The target is a bacterial xylose isomerase-like TIM barrel domain-containing protein.

Target sequence: MRELDCRILTTHIGAVPRDVASSAYAEMTAAVRRVGEFAAKLGMCLAVETGPETAAELAEFLRRIGTPGVRVNFDPANLKMVQNADIVEAVGILGPDIVHTHAKDGIHYRACDPERVYDAFAKGGFEQLVAETGELFAETPLGQGQVDFPAWLAALRDVGYDGFLTIEREVGGNPSADIRDAVEFLKNQLSTL

Starting minibinder sequence: EDDDERDRDDKRELIEFVKELLEEFKKEDKKKDEFFLKKLLKELKDFEKDEEDKDDDKEEFRI

Every structure and outcome here reflects a computed prediction of the interface, not a laboratory measurement.

The first variant, K39I+I63F, ranks about the same as the starting design. In the binder's second helix, I39 keeps the lysine's contact with target H12 and adds I13. At the binder's C-terminus, F63 reaches target L190 and L193 but loses a backbone hydrogen bond to R157. The added nonpolar contact brings no net gain, so the starting design remains the parent, the design on which new edits are made.

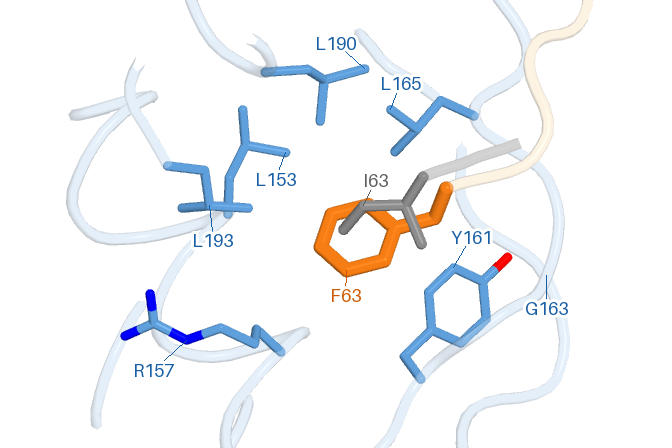
Binder edit I63F near target L153, R157, L190 and L193, with the old side chain in gray, the new one in orange and target residues in blue. Each close-up shows one of several predicted models, with close polar atoms joined by dashes; some don't hold up in repeat predictions, and the text doesn't count them.

L14T+F35L is predicted to bind far more weakly. In the parent, binder L14 in the first helix rests against target M44, and binder F35 against target A122. The variant cannot be placed reliably, so its contacts are unknown. Threonine is smaller, more polar and less suited to a helix than leucine, which may undermine a nonpolar anchor, but either edit could be responsible.

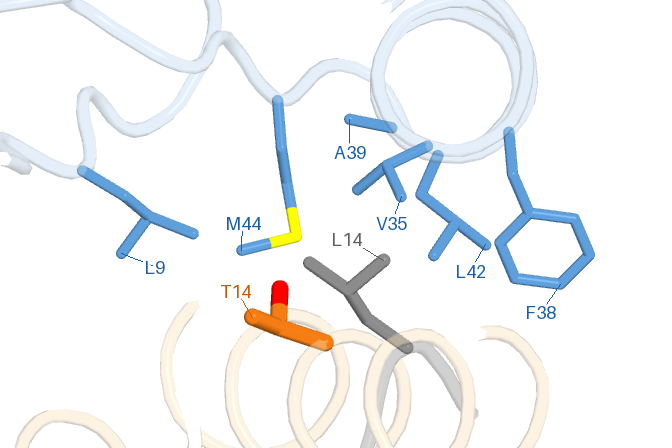
Binder edit L14T, laid onto the parent's pose, near target F38, A39, L42 and M44.

With D33G+L40M, predicted binding is far stronger. Binder D33 sits close to target E27, acid against acid; glycine removes that charge and forms a backbone hydrogen bond to E27. Binder M40 keeps the leucine's contact with target L46 and trades V35 for T11, while the first helix gains contacts with target A30, V35 and A39. Relief of repulsion is a plausible cause, though the methionine may contribute. This variant becomes the parent.

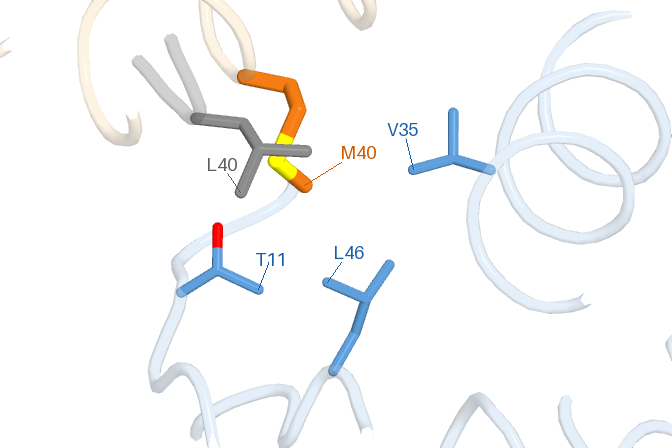
Binder edit L40M with target T11, V35 and L46.

F36A+R62P ranks better than the new parent. Binder F36 touches target I13, A31 and V32, whereas the small alanine meets M28, as binder K32 now does too. In the binder's strand, P62 stays against target F164 but lacks the arginine's hydrogen bond to the backbone of target D162. Less bulk may let the second helix settle, and proline may stiffen the strand's end, but the effects cannot be separated. Both edits are carried forward.

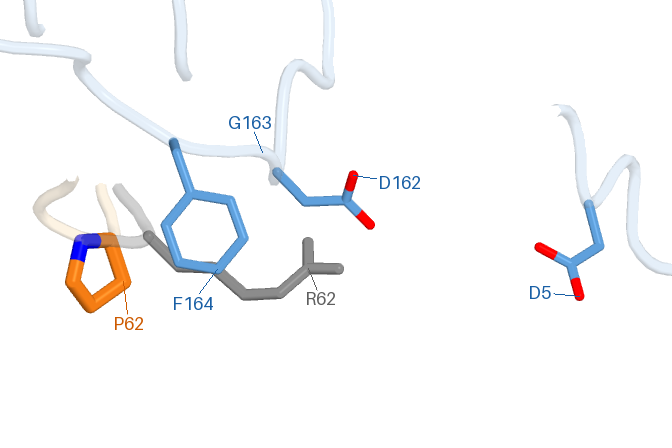
Binder edit R62P beside target D162, G163 and F164.

P62F+I63R is predicted to be neutral. Binder position 62 shifts from target F164 to D162. R63 leaves the isoleucine's pocket around target L156, Y161 and L165, gives up the hydrogen bonds to R157 and G163, and bonds to the backbone of target L190 instead. The binder's tip seems able to rearrange at little cost, and the parent is kept.

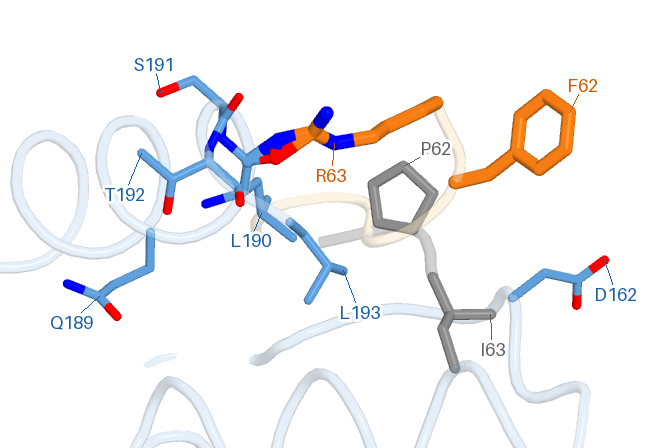
Binder edits P62F+I63R near target D162, L190 and L193, with the parent laid onto the new pose.

E24D+E60L leaves the ranking essentially unchanged. The shorter binder D24 loses the salt bridge to target R34, while binder L60 lies against target F164 and T166 just as the glutamate does. Unless the edits offset each other, neither that salt bridge nor the charge at position 60 matters much.

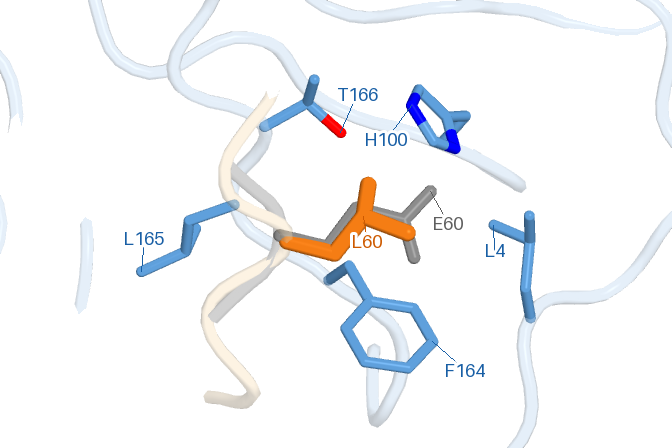
Binder edit E60L with target H100, F164 and T166.

F17R+F35Y also ranks level with the parent. Binder R17 keeps the phenylalanine's contact with target F38 but brings a positive charge near target R34. Binder Y35 only grazes target G14 and A122, where F35 makes steady contact. Both changes look unfavorable, so the contacts do not explain the tolerance.

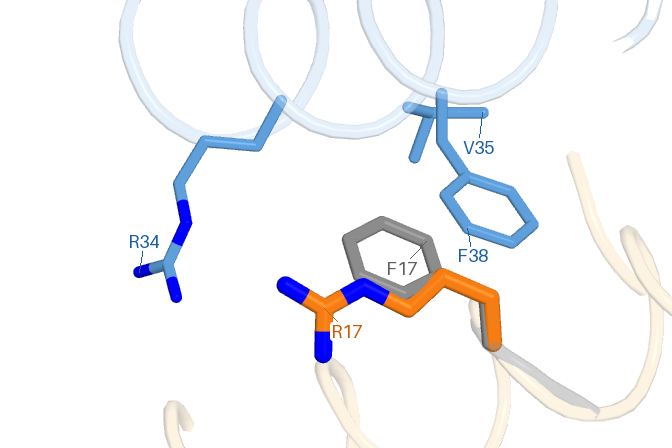
Binder edit F17R with target R34, V35 and F38.

For K39I+K58E, predicted binding is about the same. Binder I39 adds target A122 to the lysine's contacts with H12 and I13. In the binder's strand, E58 touches target T166 and replaces a salt bridge to target E168 with a pairing of like charges. A gain and a loss may cancel, although K39I brings no evident benefit in its earlier pairing either.

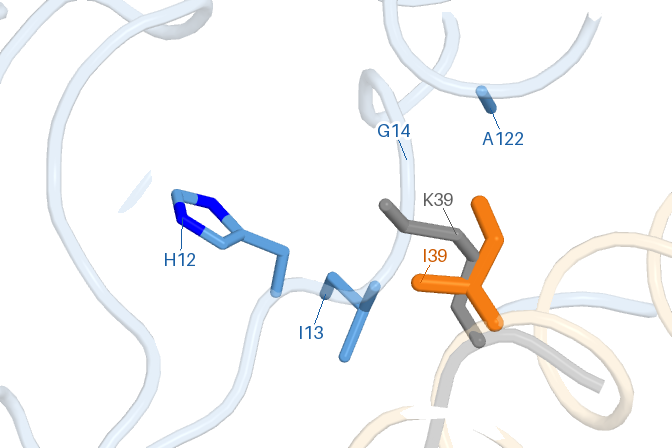
Binder edit K39I with target H12, I13, G14 and A122.

R6E+I63F makes no clear difference to the ranking. Binder position 6 is only in marginal contact with target R7, whichever charge it carries. Binder F63 again extends to target L190 and L193 and loses the hydrogen bond to R157. The pocket appears to accept an aromatic ring without rewarding it.

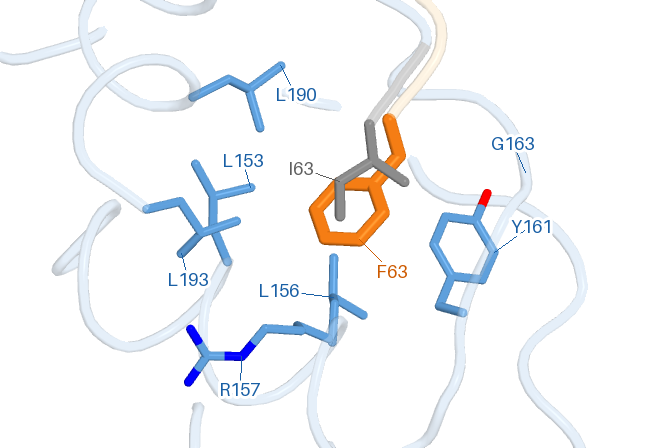
Binder edit I63F among target L153, L156, R157, L190 and L193.

F25R+F35W is predicted to be strongly deleterious. Binder F25 covers target A30 and A31; arginine abandons that small nonpolar patch and sits near the positive target R34. Binder W35 keeps target A122 but exchanges G14 for K123. The backbone hydrogen bonds from binder K31 and G33 to target E27 also disappear, suggesting that one or both edits displace the start of the second helix.

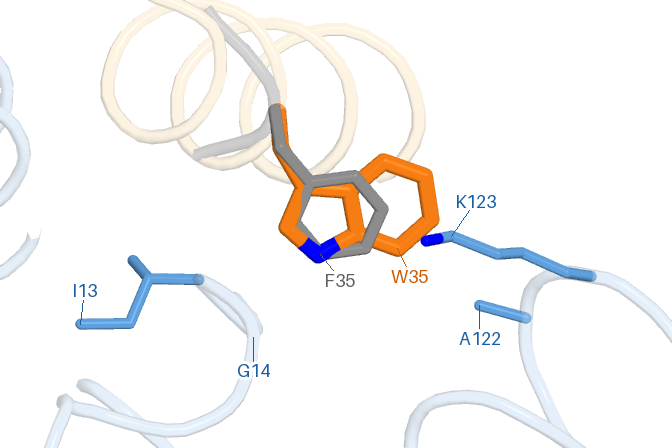
Binder edit F35W with target I13, G14, A122 and K123.

D3Y+F17N is predicted to bind about as tightly as the parent. Binder position 3 has no lasting contact with the target in either form. Binder N17 still meets target F38 but no longer R34, and binder E13 loses its own contact with F38. Since arginine is also tolerated at position 17, the ring there seems dispensable.

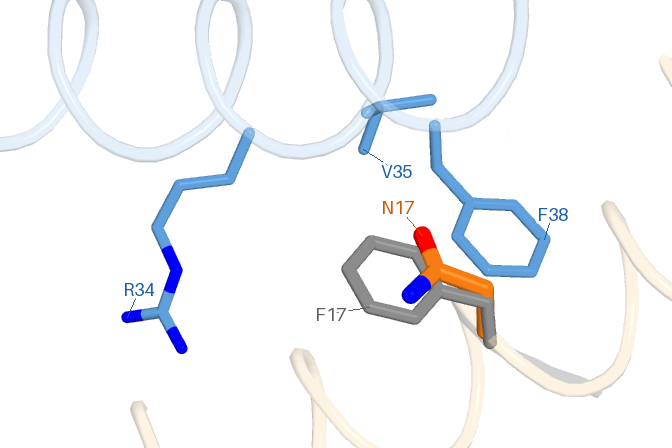
Binder edit F17N beside target R34, V35 and F38.

The ranking holds steady with L37V+D57Y. The shorter binder V37 nearly loses touch with target A31. Binder Y57 preserves the backbone pairing with target R169 and lays its side chain against target R169, V171 and P175. That extra surface either adds little or is offset by the loss in the helix.

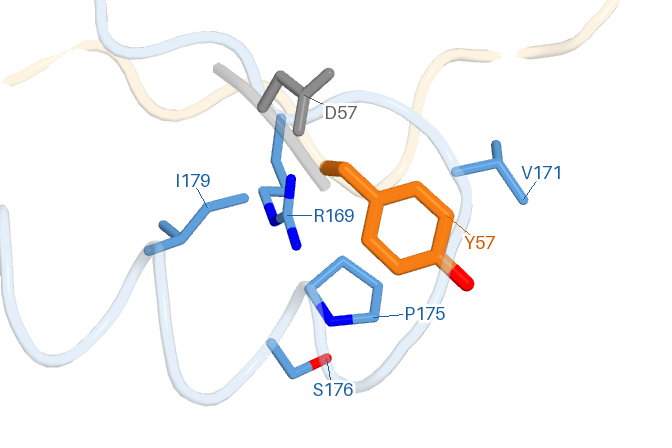
Binder edit D57Y near target R169, V171 and P175, with the parent laid onto the new pose.

F25Y+K31P is predicted to have no net effect. Binder Y25 stays on target A31 and hydrogen-bonds to its backbone, though it no longer covers A30. Binder P31 loses the lysine's backbone hydrogen bond to target E27. An aromatic replacement seems to preserve the role of position 25, and this particular bond to E27 appears expendable.

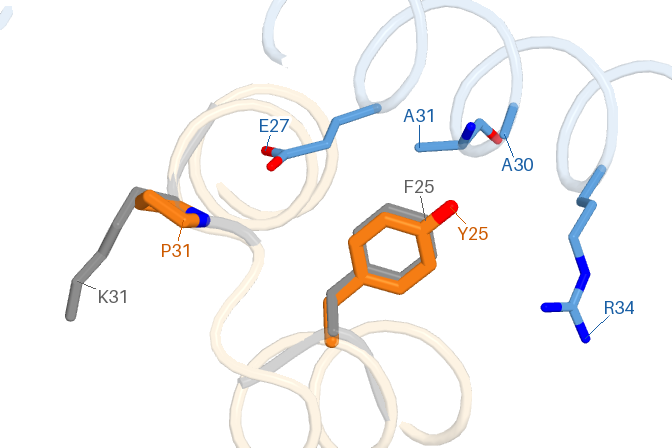
Binder edits F25Y+K31P with target E27, A30, A31 and R34.

E24R+E43S ranks alongside the parent. Binder R24 loses the salt bridge to target R34 and finds no steady partner, further evidence that this bridge contributes little. Binder E43 leans on target T11 and H12, whereas serine hydrogen-bonds to T11 and to the backbone of H12. A small polar side chain evidently fits here, with no overall gain for the pair.

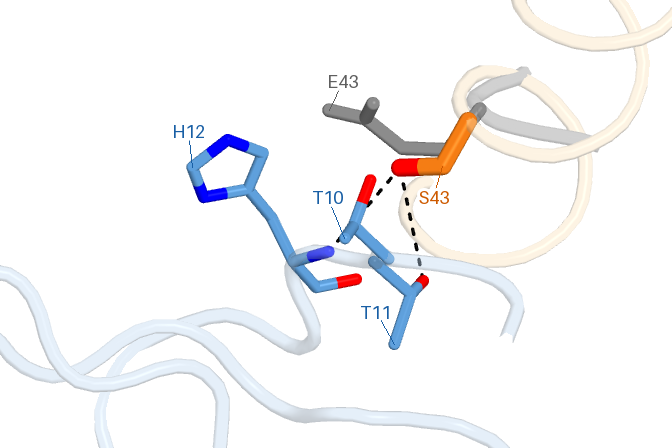
Binder edit E43S with target T10, T11 and H12.

M40E+I63Y is predicted to bind more weakly. Binder M40 sits among target I13, V32 and V35; glutamate loses V32 and puts a charge in this nonpolar patch, while binder L44 loses target L9. Binder Y63 hydrogen-bonds to the backbone of target L153 and reaches L190 and L193, but loses the bond to R157. Because position 63 tolerates phenylalanine and arginine, burying the acid is the likelier cause, though no variant isolates it.

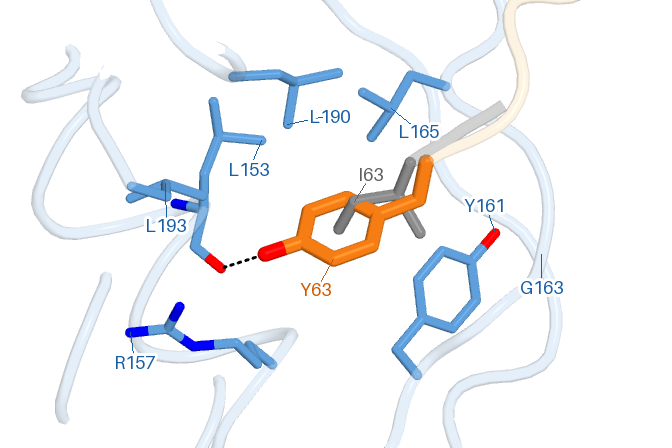
Binder edit I63Y among target L153, R157, L165, L190 and L193.

With L21Q+P62Y, predicted binding is essentially unchanged. Binder Q21 replaces the leucine's nonpolar contact with target R34 by a hydrogen bond, and binder Y62 touches target G163 as well as F164. Tyrosine, like phenylalanine, can stand in for proline, which argues against rigidity at position 62 being essential.

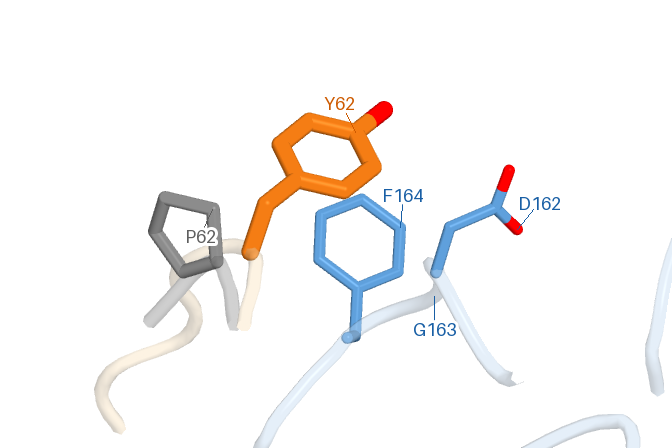
Binder edit P62Y beside target D162, G163 and F164.

D56V+F61W ranks neither better nor worse. Binder D56 only brushes target S176 and I179, and valine makes no lasting contact. Binder W61 retains the backbone pairing with target L165 and the contacts with V183 and K187, but loses L186 and L190. The preserved strand pairing may explain why these losses, and a few elsewhere, are tolerated.

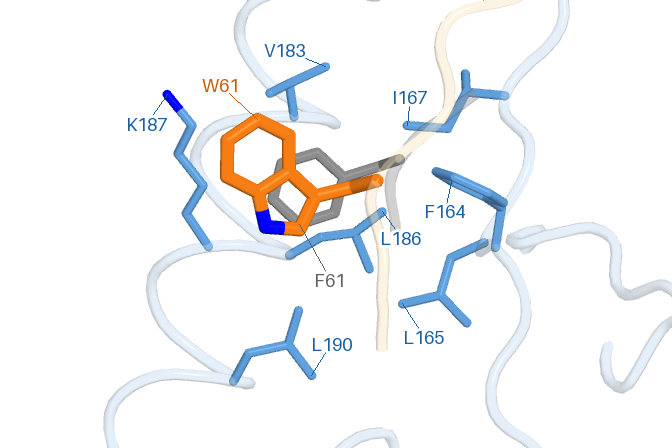
Binder edit F61W with target L165, V183, L186, K187 and L190.

F25R+F35Y ranks worse. Binder R25 again leaves target A30 and A31 for a position near R34, and binder K31 and G33 again lose their hydrogen bonds to target E27. Binder Y35 keeps the parent's contacts with target G14 and A122. Since F35Y is tolerated alongside F17R, F25R is the probable cause. The larger drop with F25R+F35W suggests that tryptophan adds a cost in that setting.

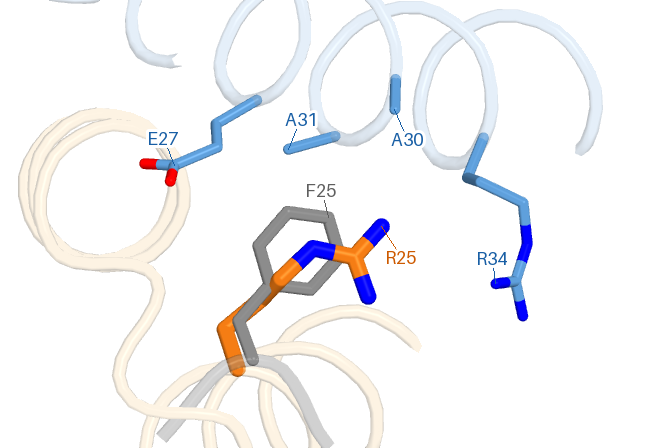
Binder edit F25R with target E27, A30, A31 and R34.

The best design overall carries D33G+F36A+L40M+R62P. It ranks far better than the starting design, and its interface is predicted with confidence.

Final sequence: EDDDERDRDDKRELIEFVKELLEEFKKEDKKKGEFALKKMLKELKDFEKDEEDKDDDKEEFPI

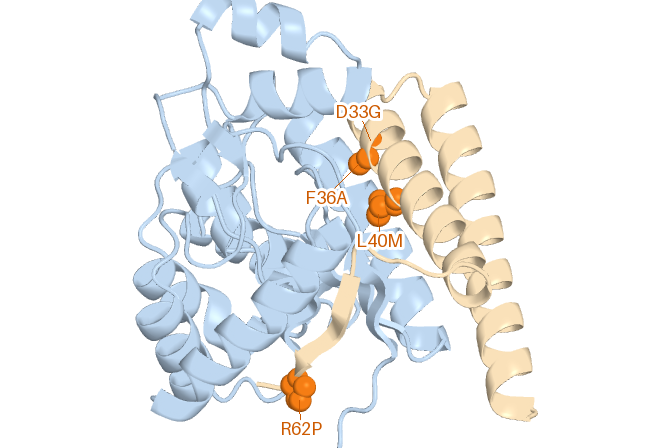
The final complex, with the target in pale blue, the binder in pale orange and side chains that differ from the start as orange spheres.

The predictions favor a binder that sets two helices on the target's nonpolar surface and pairs a strand with the backbone of target L165, I167 and R169. Because the edits come in pairs, preferences at single positions are inferences. In the binder's first helix, the predictions support leucine at 14, against target A39 and M44, and an aromatic ring at 25, over target A31. In the second helix, they favor glycine at 33 beside target E27, alanine at 36 against target M28, and methionine at 40 among target I13, V32 and V35. Phenylalanine or tyrosine suits binder position 35, near target A122.

Along the strand, binder position 61 holds phenylalanine or tryptophan against target V183 and K187, while positions 62 and 63 accept varied side chains. Extra bulk at the binder's tip brings no predicted gain, and the salt bridges to target R34 and E168 appear optional. The binder features to avoid are an acid at 33 next to target E27, a charge in the nonpolar site at 40, and arginine at 25 near target R34. Threonine at 14 and leucine or tryptophan at 35 also deserve caution, since each appears only in a variant predicted to bind far more weakly.